# Reading mutations in a nanobody against a viral ACB domain

The target is an ACB (acyl-CoA-binding) domain-containing protein from Florenciella sp. virus SA2; the sequence shown may be one domain of it.

Target sequence: MNKSNLENKFDMSCMLIKTLVRPPSDKDLLYLYGMYKQATIGNCNDVEPSKFNMKQHAKWEAWSMKKDIHKSVAMAFYIAKVDEIFVALNKR

The binder is a 116-residue nanobody, numbered sequentially along its chain rather than by an antibody scheme.

Starting design: EVKLVESGGGLVQPGGSLRLSCAASGSTSRLFILGWYRQTPGKQRDLVADITSFGRTNYGDSVKGRFTISRDNTKNTVYLQMNSLKPEDTAVYYCYGDKLLDNEYWGQGTQVTVSS

The site spans two stretches of target loop and helix, one around P23, D26 and L30, the other around F52, M54 and K55. All three of the binder's CDR loops reach it. Every structure here is a model, and every binding effect is computed from those models, not measured. Each mutant is made from, and compared with, the working design: the best so far.

## T52D and L100Y

Q: In CDR2, T52 rests on target M54; in CDR3, L100 lies against target D26, L29 and L30. Is T52D with L100Y a predicted upgrade?

A: No, it's a large downgrade, and no reliable pose emerges. A charge beside methionine or a bulky ring against the leucines could be responsible.

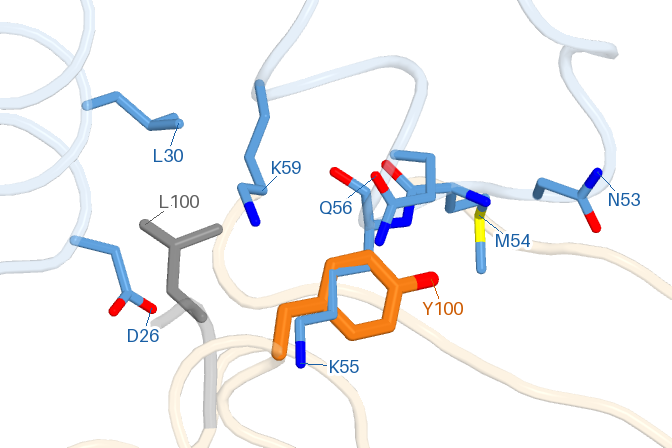
L100Y, overlaid on the earlier pose, near target D26, L30 and K55, with the old side chain gray, the new one orange and target residues blue. These views use one predicted model apiece and draw its polar contacts as dashes; only those that persist from model to model count as bonds in the text.

## T28R and T52V

Q: T28 in CDR1 touches target R22, and T52 touches target M54. Which is predicted to bind more strongly, the T28R/T52V mutant or the working design?

A: The working design, by far. The mutant cannot be placed with confidence. Arginine may repel target R22, though losing the hydroxyl of T52 could also matter.

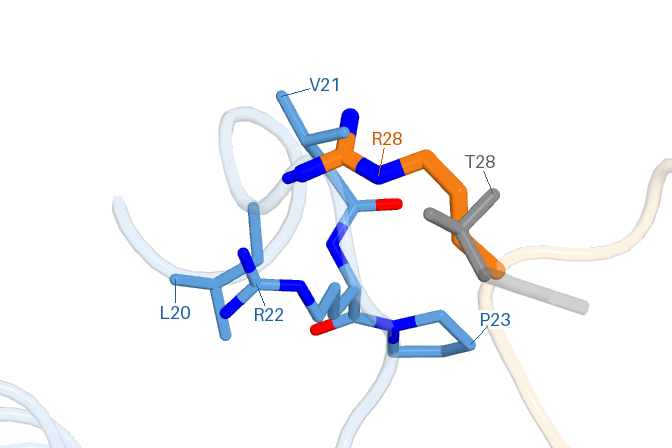
T28R, overlaid on the earlier pose, near target V21, R22 and P23.

## L31E

Q: L31 in CDR1 only grazes target D26. How does predicted binding shift, if at all, with L31E?

A: It shifts downward, and the pose becomes uncertain. So faint a contact explains little, but another acid near target D26 may be unwelcome.

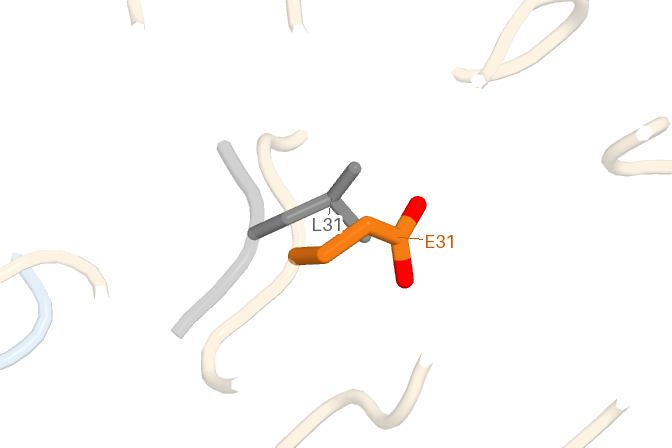
L31E, with no target residue close enough to be drawn.

## T28D

Q: T28 sits against target R22. Does T28D compromise predicted binding?

A: No, it strengthens it, and T28D enters the working design. D28 lies against target P23, and the binder's R30 gains a hydrogen bond to that proline's backbone. No salt bridge to target R22 appears, so the benefit may come from positioning CDR1.

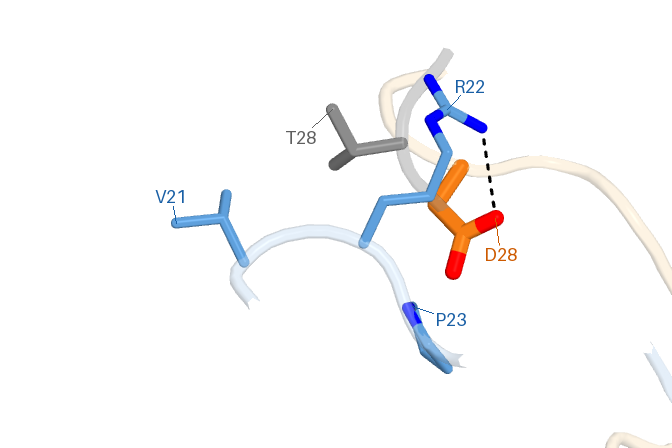
T28D beside target V21, R22 and P23.

## D50N

Q: D50 in CDR2 contacts target M54. Is D50N a predicted upgrade?

A: No, it's a downgrade, and D50 stays. The neutral amide touches target M54 just as the acid does, so the contacts don't explain the drop.

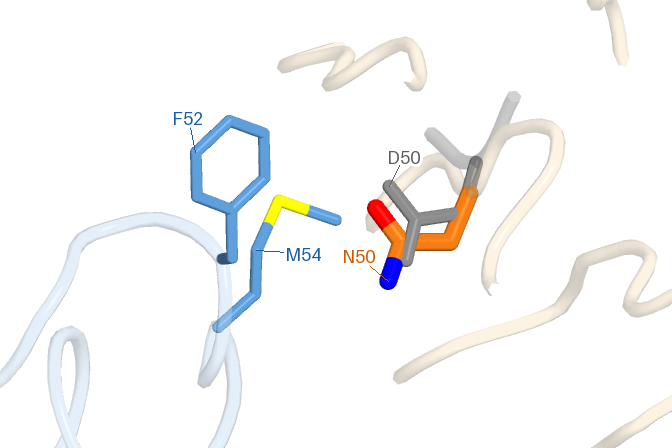
D50N beside target F52 and M54.

## F32Y and S53E

Q: F32 in CDR1 nestles against target D26, K55 and A58, while S53 in CDR2 hydrogen-bonds to target D26. How does F32Y with S53E rank in predicted binding?

A: Far below the working design, with no dependable pose. Glutamate puts a negative charge where serine likely donates a hydrogen bond to an acid. Tyrosine's extra hydroxyl may also crowd the site.

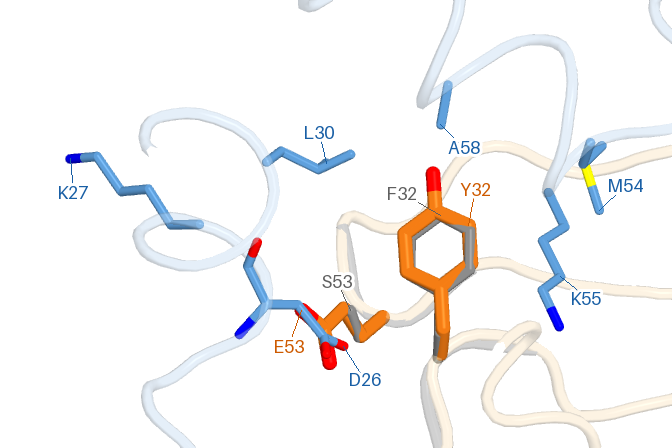
F32Y and S53E, overlaid on the earlier pose, near target D26, K55 and A58.

## K99N

Q: K99 in CDR3 hydrogen-bonds through its backbone to target K55. How does predicted binding shift with K99N?

A: It stays about level, and K99 is kept. N99 only brushes target K55. The binder's D102 trades its backbone bond to that lysine for a salt bridge, and L100 gains contact with it while I33 loses contact. L101 leaves target L29. These changes seem to cancel.

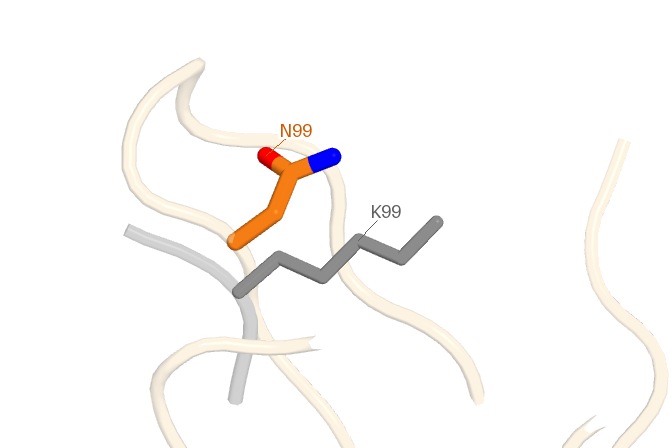
K99N, with no target residue close enough to be drawn.

## R30M and F32N

Q: R30 in CDR1 bonds to the backbone of target P23 and lies against the similarly charged target R22. F32 contacts target D26, K55 and A58. Does R30M with F32N compromise predicted binding?

A: Yes, severely, leaving no trustworthy pose. Methionine removes the like-charge pairing but cannot donate a side-chain hydrogen bond, and asparagine gives up the ring's broad surface. Either loss could be decisive.

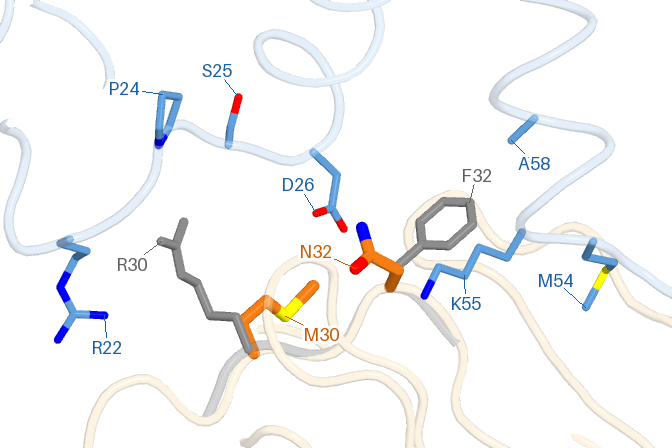
F32N and R30M, overlaid on the earlier pose, near target R22, D26 and K55.

## S53I

Q: S53 hydrogen-bonds to target D26. Is S53I a predicted upgrade?

A: No, it's a steep downgrade, with no convincing pose. This lone mutation shows that the position matters. Isoleucine probably crowds the target's carboxylate while offering it no partner.

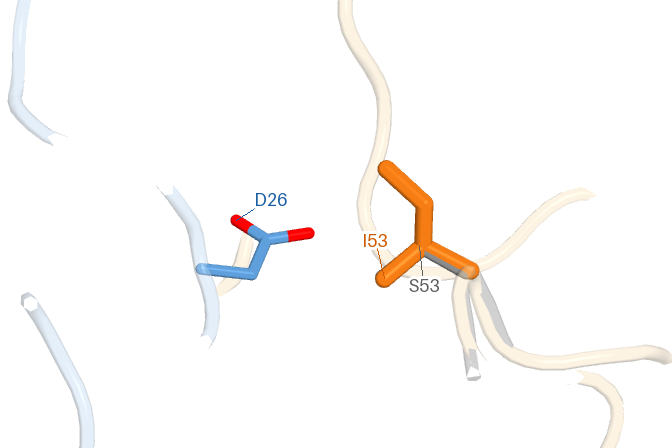
S53I, overlaid on the earlier pose, near target D26.

## S53Y

Q: S53Y replaces the same partner of target D26 with a different hydroxyl-bearing residue. Which version is predicted to bind more strongly?

A: The working design, by a wide margin; the mutant's pose is unresolved. A hydroxyl alone is apparently insufficient, since tyrosine holds it much farther out on a bulky ring.

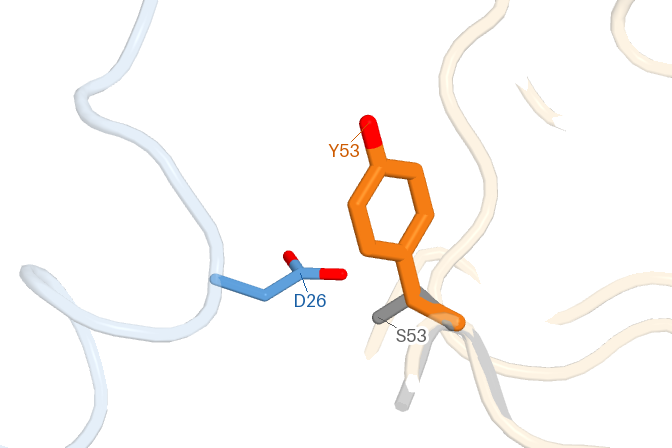
S53Y, overlaid on the earlier pose, near target D26.

## S53E and N58S

Q: In CDR2, S53 bonds to target D26 and N58 rests on target F52 and M54. How does predicted binding shift with S53E and N58S?

A: Sharply downward, without a reliable pose. Acid facing acid is again a plausible cause, so this says little about the shorter side chain at 58.

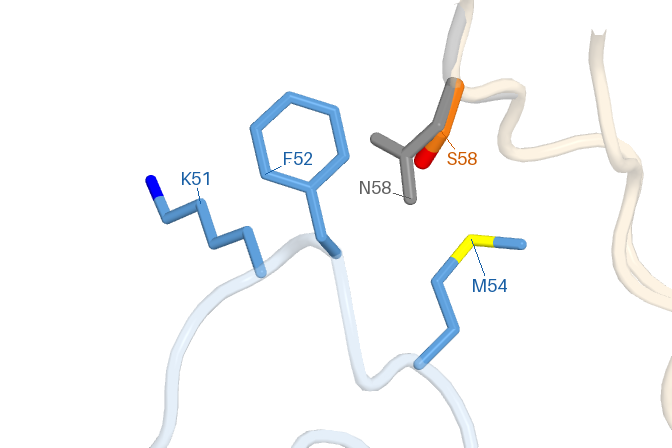
N58S, overlaid on the earlier pose, near target K51, F52 and M54.

## I33V and T52N

Q: I33 in CDR1 contacts target M54 and K55, and T52 also meets target M54. Does I33V with T52N compromise predicted binding?

A: No, it strengthens it, and both mutations are carried forward. V33 only skims target M54, N52 stays against it, and the binder's R30 adds a bond to the backbone of target P24. A smaller residue at 33 may let the loops settle, but this mutant cannot apportion the credit.

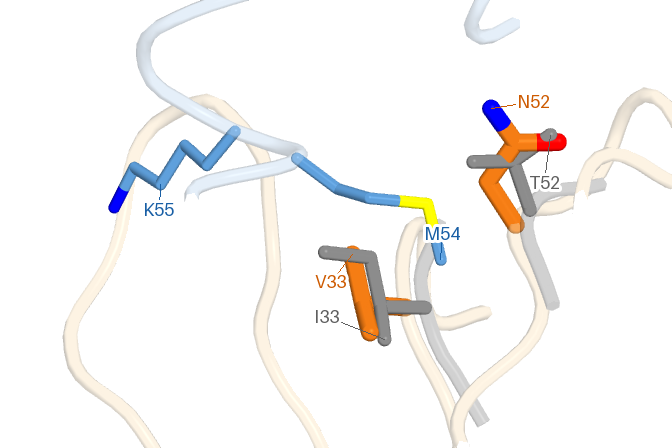
I33V and T52N beside target M54 and K55.

## R30K and N58T

Q: R30 now bonds to the backbone of target P23 and P24. N58 bonds to the backbone of target K51 and touches target F52. Is R30K with N58T a predicted upgrade?

A: No, it's a major downgrade, and the pose is uncertain. Lysine keeps the charge but lacks arginine's spread of hydrogen-bond donors, while threonine is shorter than asparagine. Either could break the backbone bonds.

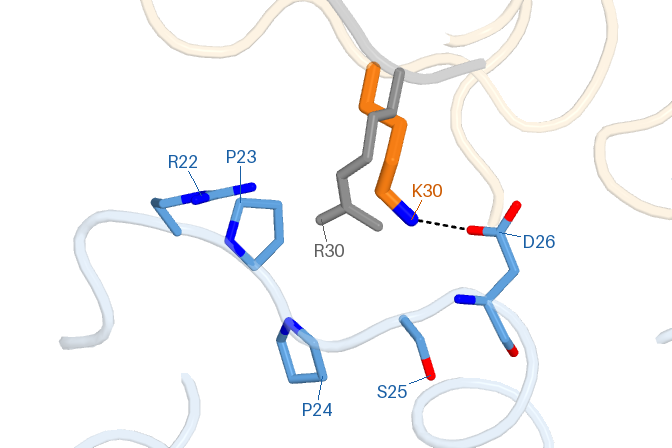
R30K beside target R22, P23 and P24.

## D50N with V33 and N52 in place

Q: D50 still contacts target M54, now in a binder carrying V33 and N52. Does D50N or the working design rank higher in predicted binding?

A: The mutant appears stronger and becomes the working design. N50 keeps target M54 and hydrogen-bonds to the backbone of target F52, while the binder's R56 gains a salt bridge to target E61. Unlike aspartate, asparagine can donate to a backbone carbonyl. The same mutation fared worse earlier, so the changed neighbors probably make that bond possible.

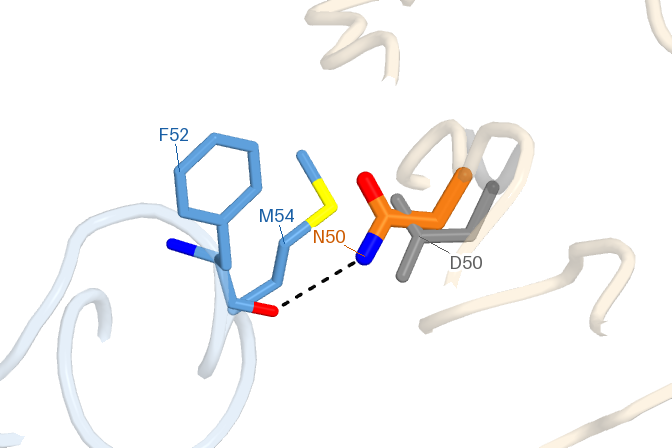
D50N beside target F52 and M54.

## D28N and F54I

Q: D28 touches target P23, and F54 in CDR2 covers target D26, K27 and L30. How does predicted binding shift with D28N and F54I?

A: Steeply downward. N28 only brushes target V21 and P23, I54 finds no lasting contact, and K99 loses its backbone bond to target K55. Isoleucine probably lacks the ring's reach, although the lost charge at 28 may contribute.

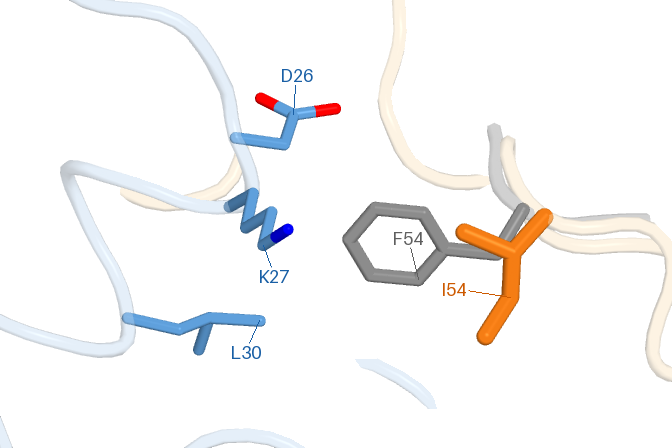
F54I beside target D26, K27 and L30.

## L100Q and D102E

Q: In CDR3, L100 contacts target D26, L29 and L30, and D102 bonds through its backbone to target K55. Does L100Q with D102E compromise predicted binding?

A: Yes, greatly. Q100 retains only target L29, while E102 keeps the backbone bond. The binder's D98 loses its salt bridge to target K55, and L101 leaves target L29. Polar glutamine likely suits the leucine patch poorly, but the longer acid could also disturb the loop.

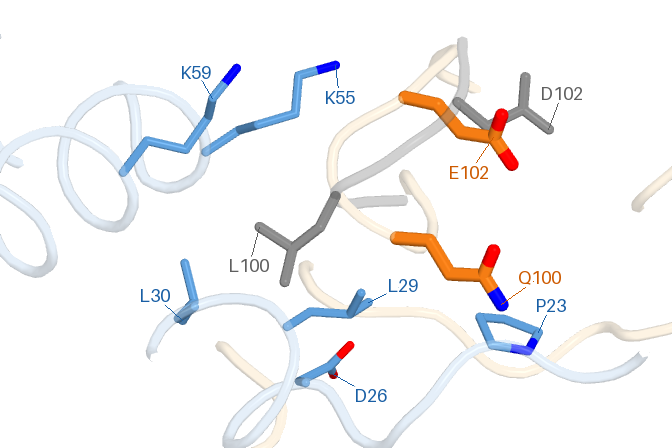
L100Q and D102E near target D26, L29, L30 and K55.

## V33Y and S53D

Q: V33 now rests on target M54, and S53 bonds to target D26. Is V33Y with S53D a predicted upgrade?

A: No, it's a large downgrade, with no dependable pose. Tyrosine may overfill the space by the methionine, and aspartate may repel target D26.

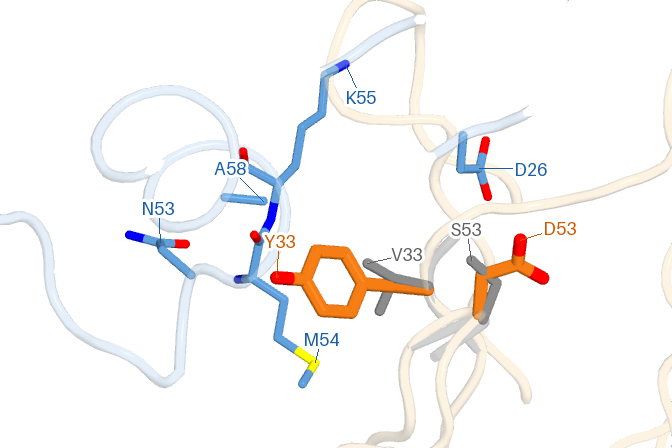
V33Y and S53D, overlaid on the earlier pose, near target D26, M54 and K55.

## V33I

Q: V33 contacts target M54, and V33I restores the starting residue. Which is predicted to bind more strongly?

A: The working design, by far. I33 touches both target M54 and K55, but the binder's N50 loses its bond to the backbone of target F52. The extra carbon seems to obstruct that bond, which would also explain why D50N fares worse alongside I33.

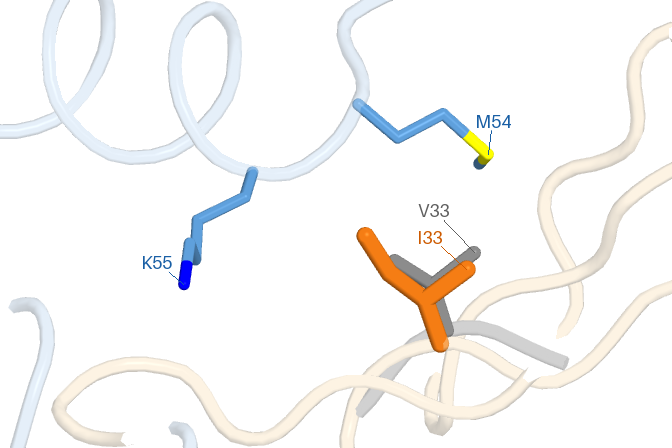
V33I beside target M54 and K55.

## R56K and K99N

Q: R56 in CDR2 forms a salt bridge with target E61, and K99 bonds through its backbone to target K55. How does predicted binding shift with R56K and K99N?

A: Upward, and both mutations are kept. K56 gives up the bridge and only grazes target M54, while N99 brushes target K55. D102 again swaps its backbone bond for a salt bridge to that lysine, which V33 now touches too. L101 moves from target L29 to P23, and F54 leaves target K27. Less positive charge near target K55 may help, but K99N alone made little difference earlier, so the cause remains open.

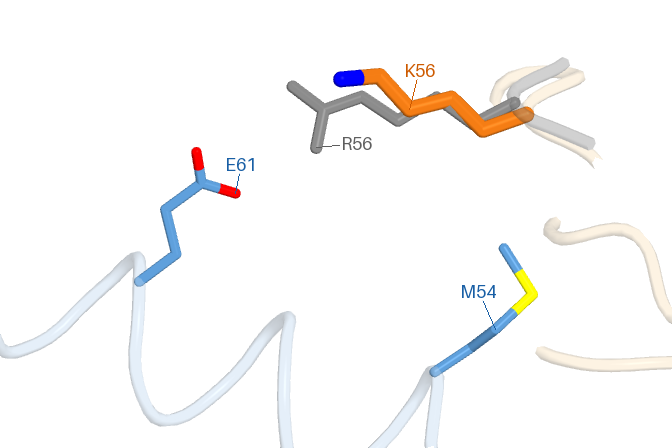
R56K beside target M54 and E61.

## The resulting design

The best design overall carries T28D, I33V, D50N, T52N, R56K and K99N. It is predicted to bind far better than the starting design, and its interface is modelled with confidence.

Final design: EVKLVESGGGLVQPGGSLRLSCAASGSDSRLFVLGWYRQTPGKQRDLVANINSFGKTNYGDSVKGRFTISRDNTKNTVYLQMNSLKPEDTAVYYCYGDNLLDNEYWGQGTQVTVSS

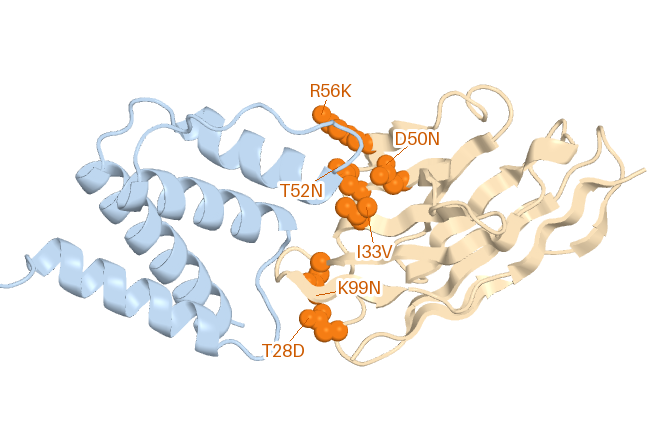
The whole final complex, with the target pale blue, the binder pale orange and the side chains that differ from the start as orange spheres.

## What this target wants

Around target D26, the predictions favor a small hydrogen-bond donor at binder position 53, flanked by nonpolar surface from F32, F54 and L100, the last two also covering target L30. Every mutant replacing S53 fares far worse, so avoid bulk or negative charge there. The case for F32, F54 and L100 is less direct, because each is changed only alongside another mutation.

At the target's proline loop, they favor aspartate over threonine at 28, with R30 bonding to the backbone of target P23 and P24. Around target F52 and M54, they favor compact V33 with asparagines at 50, 52 and 58, where N50 and N58 reach the target's backbone. Avoid enlarging 33: even isoleucine costs the N50 bond.

Facing target K55, the favored design presents acids: D98, D102 and E104 form salt bridges to it, and D102 also reaches target K59. Throughout, the predictions favor side chains that suit their binder neighbors as well as the target, as the opposite outcomes of D50N show.